# Antibody Fv variants against FabZ

The target was 3-hydroxyacyl-[acyl-carrier-protein] dehydratase FabZ from Levilactobacillus brevis.

Target sequence: MSVLTAAEIMTLIPNRYPILFMDRVDELNPGESITCTKNVTINEEFFQGHFPGNPVMPGVLIIESLAQAASILILKSEQFQGETAYLGAIKQAKFRKVVRPGDVLSLYVEMVKQRSNMGTVKCTASVGEKVACSADLTFIVAAADDKI

Starting Fv, with VH and VL each numbered sequentially: VH: EVQLLESGGGLVQPGGSLRLSCAASGFTFDNYRDSWVRQAPGKGLEWVSSINDDGDSKYYADSVKGRFTISRDNSKNTLYLQMNSLRAEDTAVYYCAREEFGGGPDKRGQAVWGQGTTVTVSS VL: QAVLTQPASLSASPGASASLTCTLRSGINVLYYGIYWYQQKPGSPPQYLLRYYSDKYKQQGSGVPSRFSGSKDASANAGILLISGLQSEDEADYYCMILNSSRLVFGGGTKLTVL

The predicted pose of the binder on its target:
Amino acid sequence: MSVLTAAEIMTLIPNRYPILFMDRVDELNPGESITCTKNVTINEEFFQGHFPGNPVMPGVLIIESLAQAASILILKSEQFQGETAYLGAIKQAKFRKVVRPGDVLSLYVEMVKQRSNMGTVKCTASVGEKVACSADLTFIVAAADDKI
Amino acid sequence: EVQLLESGGGLVQPGGSLRLSCAASGFTFDNYRDSWVRQAPGKGLEWVSSINDDGDSKYYADSVKGRFTISRDNSKNTLYLQMNSLRAEDTAVYYCAREEFGGGPDKRGQAVWGQGTTVTVSS
Amino acid sequence: QAVLTQPASLSASPGASASLTCTLRSGINVLYYGIYWYQQKPGSPPQYLLRYYSDKYKQQGSGVPSRFSGSKDASANAGILLISGLQSEDEADYYCMILNSSRLVFGGGTKLTVL
């Protein structure tokens, strides 16, 4: 069984169709890592424009998928309970394999470091054993007290 | 064939310094995390320090923080542990280990380990 | 308080099964951690055996016999390494490990004796 279903994910993050890109959480190690699944289907709204006759998942939406997985990791971390995380930077983004309808993305996010208002994660989106995208994401955390 | 080879161990007096090296070869993955893990005579495994492939993300056990510095030279594919202010409790076999990092939980923990280098801190 | 607690020793007969436990400290819930298992023979570095998060999300180390398996006992807050069909070469030290806040946290190890 998955750790979190799509319905449970929707109780944790505000993202909804057509900008919710996780179908389940497969593993969650608090403060350390998360693994999620996105089924990439022919029915995705973005395939209408990207591209007609040649459906390819936009690289920036793969990054968005990874950022959403990171948000769940943050919300389940005791360090960040009661706080909001915002994407502050995308670094070292590499796209190595085209993602098409029928692919199943494994979204892996691992915490690299955390500071009082900032954190860095290493992210990998894969189809099977092949890496489709890797990136480093920096998030900015709103303080738990009276700051934001 | 993947290999890790530690060197630089030896006998040192308390308060002294040593620098351990770990030469890596044969690895095919681009993203990795290197660790030092030590084992005192007759005791269990103790994680000492880790560094990611970026060279900037470094982590230390509380017992060594402030005394040990992990670093690496990517041009030589070599990991280092600078050990200062050595104490008797630092006496151990020191292993280096390399694992794929960021590739998923199945990749973590499948580290290749060296054979170890012995550090003895004794008057 | 040690983060991971393993019994110091365990004995079992050839052909029998051994169940090695790795108990997490109160406040750390075993259900949220992948439990990594290593075997170490005298004079050698540790060798990876397997990882267990759940029956659906687990991984066997390359070349590791299927008689080695992982599980969890949620009521005991423990990871479990099961070794069935014990052979003399299974006599070794066994360590559990978790990843916690970017640290590798090892248990104290269990010496398994096969008599």

All structures and binding effects described here, however plausible, were computed rather than measured.

## VH D53N and VL N100R

VH D53N with VL N100R scored below the starting design. VH Asp53 in CDR-H2 had only grazed FabZ Lys122, as VL Asn100 in CDR-L3 had FabZ Glu32. Losing a negative charge near the lysine may have mattered, but the variant gave no reliable pose, and neither mutation was tested alone.

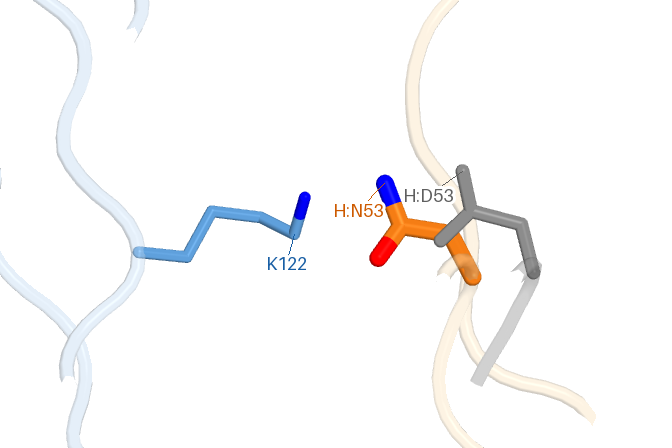
VH D53N overlaid on the earlier pose, with the old side chain in gray, the new one in orange and FabZ Lys122 in blue. Throughout, dashed lines are the polar contacts of just the one model drawn; the description keeps to bonds found in a majority of the models.

## VL S102E

VL S102E was predicted to be very damaging. The backbone of VL Ser102 in CDR-L3 had hydrogen-bonded to FabZ Glu32. The variant could not be placed with confidence, possibly because the new carboxylate repelled that glutamate.

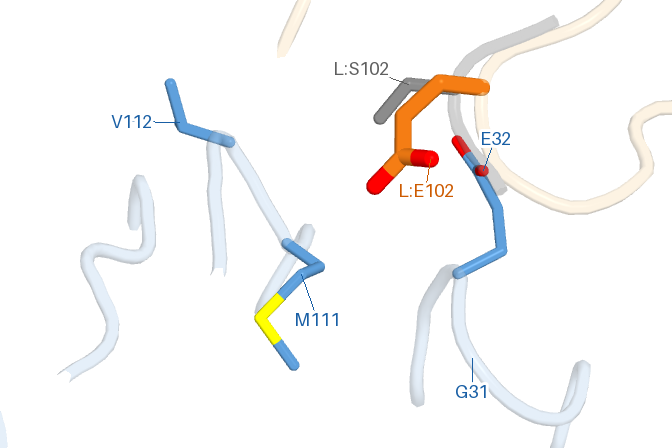
VL S102E with FabZ Gly31, Glu32, Met111 and Val112.

## VH F101S and VL L99D

Combining VH F101S with VL L99D scored far below the start. VH Phe101 in CDR-H3 had rested against FabZ Glu110, Val112 and Lys122, and VL Leu99 in CDR-L3 against FabZ Glu32. No dependable pose emerged. Serine would give up a broad packing surface and aspartate would set acid against acid, so either could have been responsible.

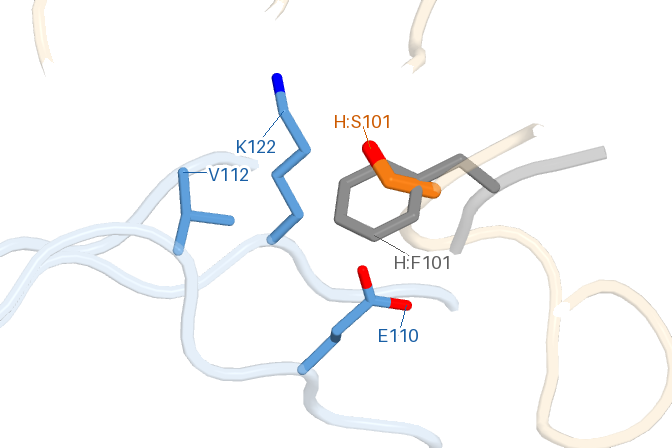
VH F101S with FabZ Glu110, Val112 and Lys122.

## VH D53E/G102Q

VH D53E/G102Q was predicted to be strongly harmful. VH Asp53 had lain near FabZ Lys122, while the backbone of VH Gly102 in CDR-H3 had hydrogen-bonded to FabZ Thr124. Glutamine may have crowded that close approach, but the new pose was uncertain and the two effects could not be separated.

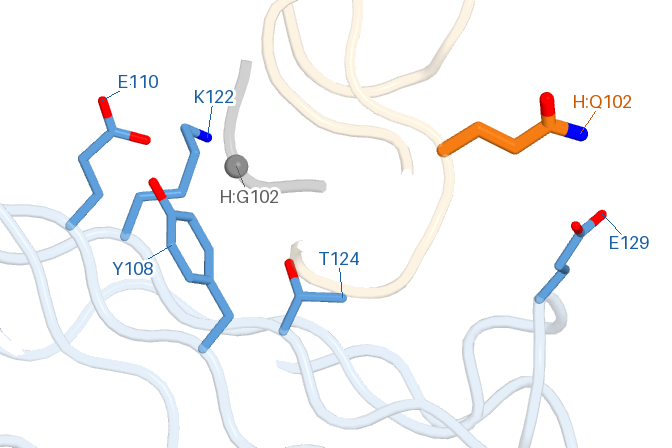
VH G102Q overlaid on the earlier pose, with FabZ Tyr108, Glu110, Lys122, Thr124 and Glu129.

## VL Y33Q

VL Y33Q, in CDR-L1, scored far below the start. VL Tyr33 had only brushed FabZ Asn29 and Pro30, and the variant had no trustworthy pose, so the contacts did not explain the size of the loss. The ring may have supported the surrounding loops.

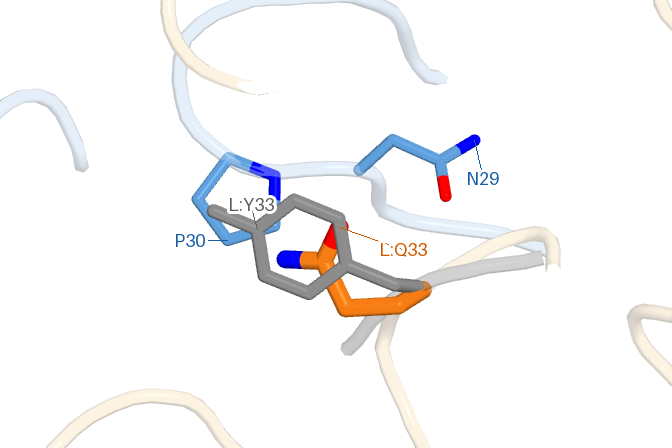
VL Y33Q with FabZ Asn29 and Pro30.

## VH G103D

VH G103D was predicted to be highly damaging. VH Gly103 had made only marginal contact with FabZ Tyr108, and the variant's placement was unresolved. Glycine permits backbone shapes that other residues disfavor, and CDR-H3 may have needed that freedom.

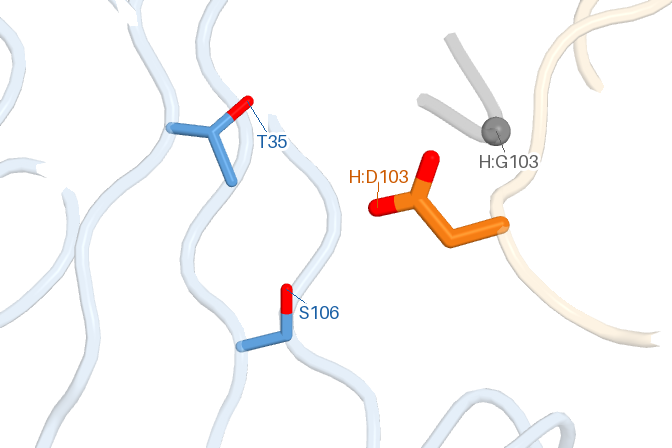
VH G103D overlaid on the earlier pose, with FabZ Thr35 and Ser106.

## VL Y53W/L99I

The VL Y53W/L99I variant scored far below the start. VL Tyr53 in CDR-L2 had lain against FabZ Val3 and Glu27 and hydrogen-bonded to the Leu28 backbone, while VL Leu99 had contacted FabZ Glu32. Tryptophan is bulkier and lacks the hydroxyl, and isoleucine branches nearer the backbone. Either could have spoiled the fit, though no reliable pose showed how.

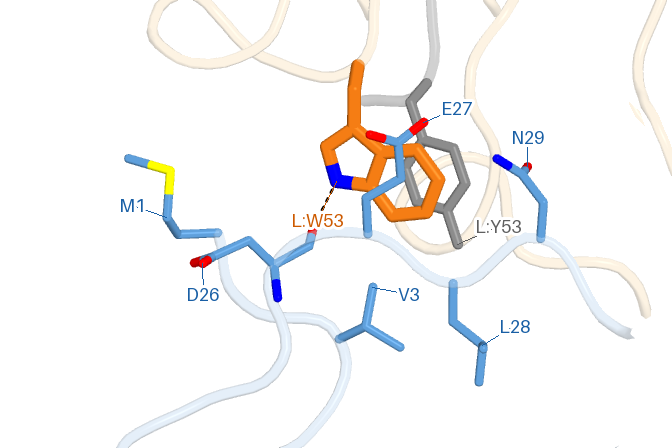
VL Y53W with FabZ Met1, Val3 and Asp26 through Asn29.

## VH D53I

VH D53I was predicted to be harmful. Where aspartate had skimmed FabZ Lys122, isoleucine packed against FabZ Val112. VH Asn52 replaced VH Tyr59 in hydrogen-bonding to the Val112 backbone, and VH Gly102 lost its bond to FabZ Thr124. The added hydrophobic contact apparently did not repay that rearrangement.

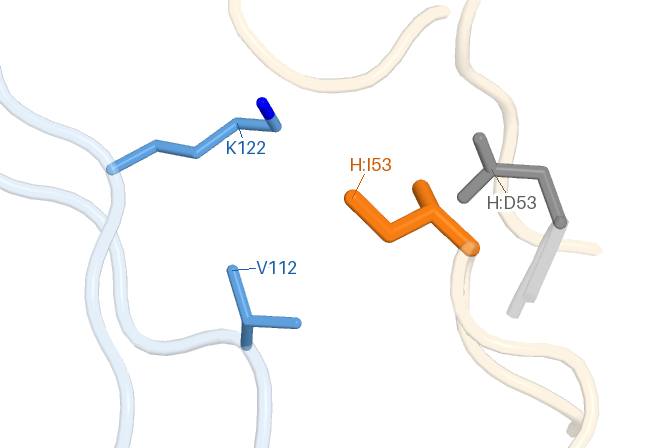
VH D53I with FabZ Val112 and Lys122, the old binder overlaid on the new pose.

## VL K56S

VL K56S, in CDR-L2, scored above the start and became the current lead. Lysine and serine alike made only glancing contact with FabZ Met1, so the contacts left the gain unexplained. A short, neutral side chain may simply have fitted this edge more easily.

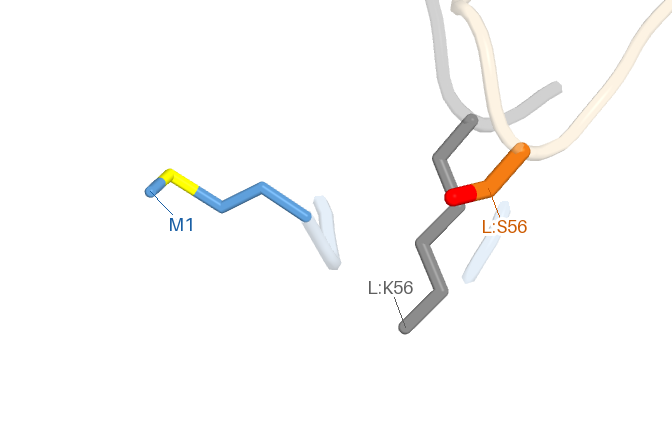
VL K56S with FabZ Met1.

## VL Y32F

VL Y32F was predicted to be harmless, about level with the current lead, and was not carried forward. Both rings at this CDR-L1 position sat against FabZ Val3 and Pro30, suggesting that the hydroxyl contributed little.

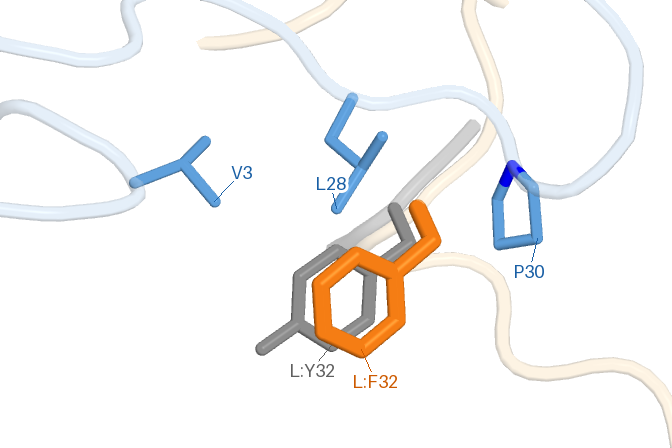
VL Y32F with FabZ Val3, Leu28 and Pro30.

## VL S101I

VL S101I scored far below the current lead. In the lead, the backbone of VL Ser101 hydrogen-bonded to FabZ Glu32. The variant yielded no convincing pose; a branched, hydrophobic side chain may have distorted this part of CDR-L3.

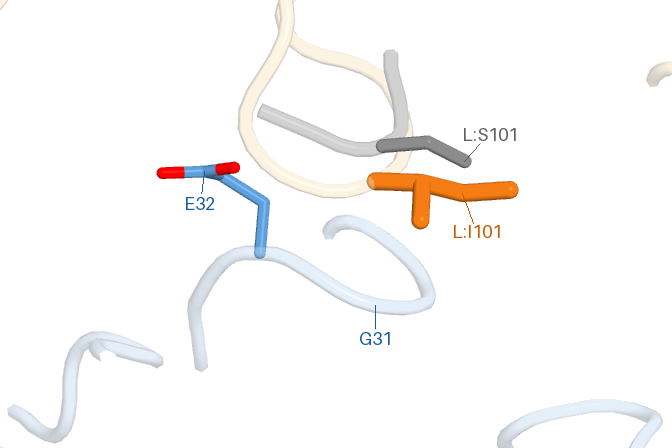
VL S101I with FabZ Gly31 and Glu32.

## VL Y57R

VL Y57R was predicted to be advantageous and joined VL K56S in the current lead. VL Tyr57 in CDR-L2 had packed against FabZ Asp26 and Glu27 and hydrogen-bonded to Asp26. Arginine kept the packing and exchanged that bond for a salt bridge with Glu27. Its positive charge probably suited the acidic pair better.

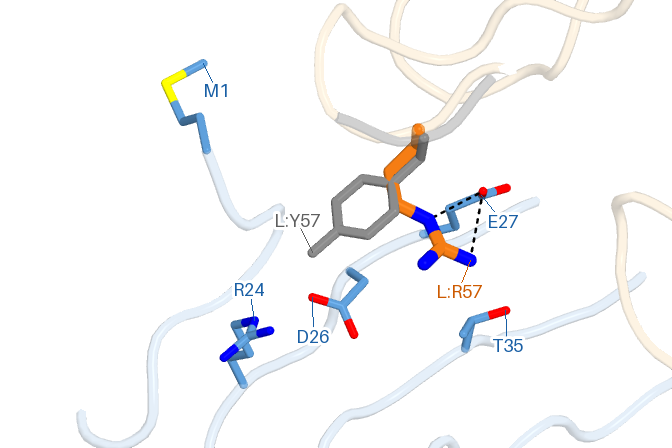
VL Y57R with FabZ Met1, Arg24, Asp26, Glu27 and Thr35.

## VH F101Y and VL S102H

Together, VH F101Y and VL S102H scored below the current lead. VH Tyr101 kept the phenylalanine's contacts with FabZ Glu110 and Lys122 but lost Val112. VL His102 preserved the backbone bond to FabZ Glu32, added a hydrogen bond to the Met111 backbone and packed against Met111 and Val112. Extra contacts thus brought no net gain, and the cost could not be assigned to either mutation.

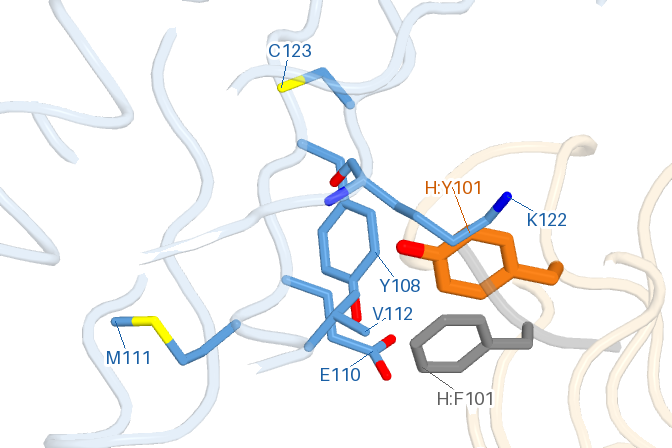
VH F101Y with FabZ Tyr108, Glu110, Met111, Val112, Lys122 and Cys123.

## VH G102A

VH G102A was predicted to be tolerated, with no clear change, and was not kept. The glycine backbone had hydrogen-bonded to FabZ Glu110 and Thr124; the alanine backbone bonded to Thr124 and Ser126, and the residue contacted Val131.

Elsewhere, VH Asp30 and Arg33 gained salt bridges with FabZ Arg96 and Glu110, respectively, and VH Phe101 traded FabZ Val112 for Tyr108. VH Arg108 lost its salt bridge with FabZ Glu32 and its packing against Glu110. These gains and losses seemed to cancel.

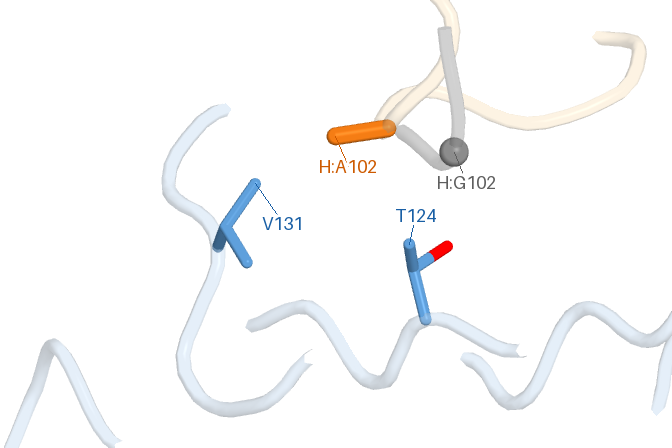
VH G102A with FabZ Thr124 and Val131, the old binder overlaid on the new pose.

## VL Y32E/G34T

VL Y32E/G34T, in CDR-L1, was predicted to be helpful, and both mutations entered the current lead. VL Glu32 retained the tyrosine's contact with FabZ Pro30 but not Val3. VL Gly34 had made no lasting contact, whereas threonine hydrogen-bonded to FabZ Asn29 through both backbone and side chain. FabZ Glu32 also regained a bond to the VL Ser101 backbone and lost its salt bridge with VH Arg108. The Asn29 bonds were a plausible source of the gain, but neither mutation was isolated.

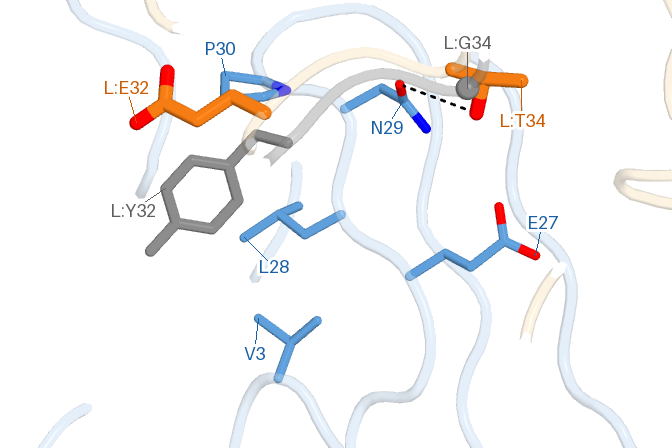
VL Y32E/G34T with FabZ Val3 and Glu27 through Pro30.

## VH F101Y/R108Q

VH F101Y/R108Q, in CDR-H3, scored far below the current lead. VH Tyr101 maintained the packing against FabZ Glu110, Val112 and Lys122 and added a hydrogen bond to the Met111 backbone. VH Gln108 still lay against FabZ Glu110, but replaced the arginine's salt bridge with hydrogen bonds to FabZ Tyr108 and Glu110. Losing the charge may have been costly, although VH F101Y, present in another unfavorable pair, could have contributed.

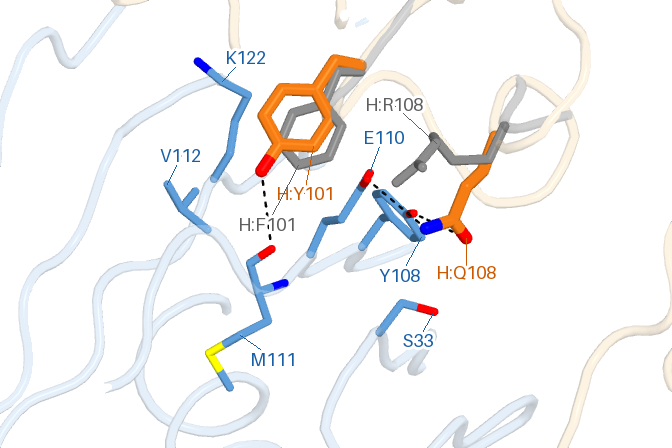
VH F101Y/R108Q with FabZ Ser33, Tyr108, Glu110, Met111, Val112 and Lys122.

## VL Y32E/G34T/K56S/Y57R

The best design carried VL Y32E/G34T/K56S/Y57R with VH unchanged, and scored far above the start. Its interface was confidently predicted and included a hydrogen bond from VL Ser56 to the FabZ Met1 backbone.

Final sequence: VH: EVQLLESGGGLVQPGGSLRLSCAASGFTFDNYRDSWVRQAPGKGLEWVSSINDDGDSKYYADSVKGRFTISRDNSKNTLYLQMNSLRAEDTAVYYCAREEFGGGPDKRGQAVWGQGTTVTVSS VL: QAVLTQPASLSASPGASASLTCTLRSGINVLEYTIYWYQQKPGSPPQYLLRYYSDSRKQQGSGVPSRFSGSKDASANAGILLISGLQSEDEADYYCMILNSSRLVFGGGTKLTVL

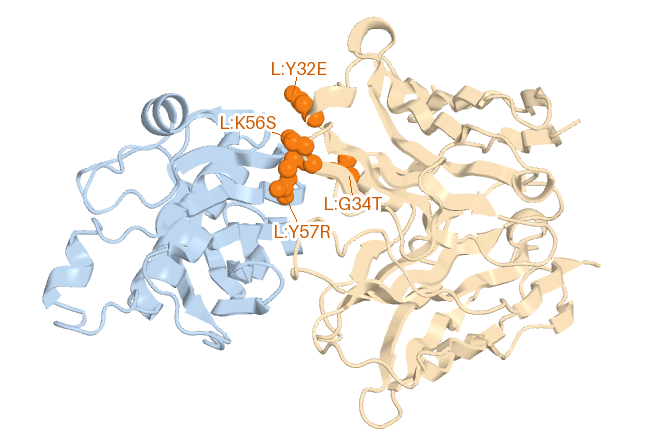
The final complex, with FabZ in pale blue, the Fv in pale orange and side chains that differ from the start as orange spheres.

The predictions favored positive charge facing the acidic strands of FabZ: VL Arg57 and framework VL Arg51 at FabZ Glu27, and VH Arg108 at FabZ Glu110. Aromatic VH Phe101 and VL Tyr53, with aliphatic VL Leu99, supplied packing, and VH Tyr59 bonded to the FabZ Val112 backbone. Small residues suited the close approaches: glycine or alanine at VH 102, glycine at VH 103, and serine at VL 56, 101 and 102. In CDR-L1, the predictions favored keeping VL Tyr33 between the jointly introduced VL Glu32 and Thr34.

They argued against acids at VL 102 or VH 103, isoleucine at VL 101 or VH 53, and glutamine at VL 33. Replacing the main packing residues or VH Arg108 also looked risky, though that evidence came only from paired mutations.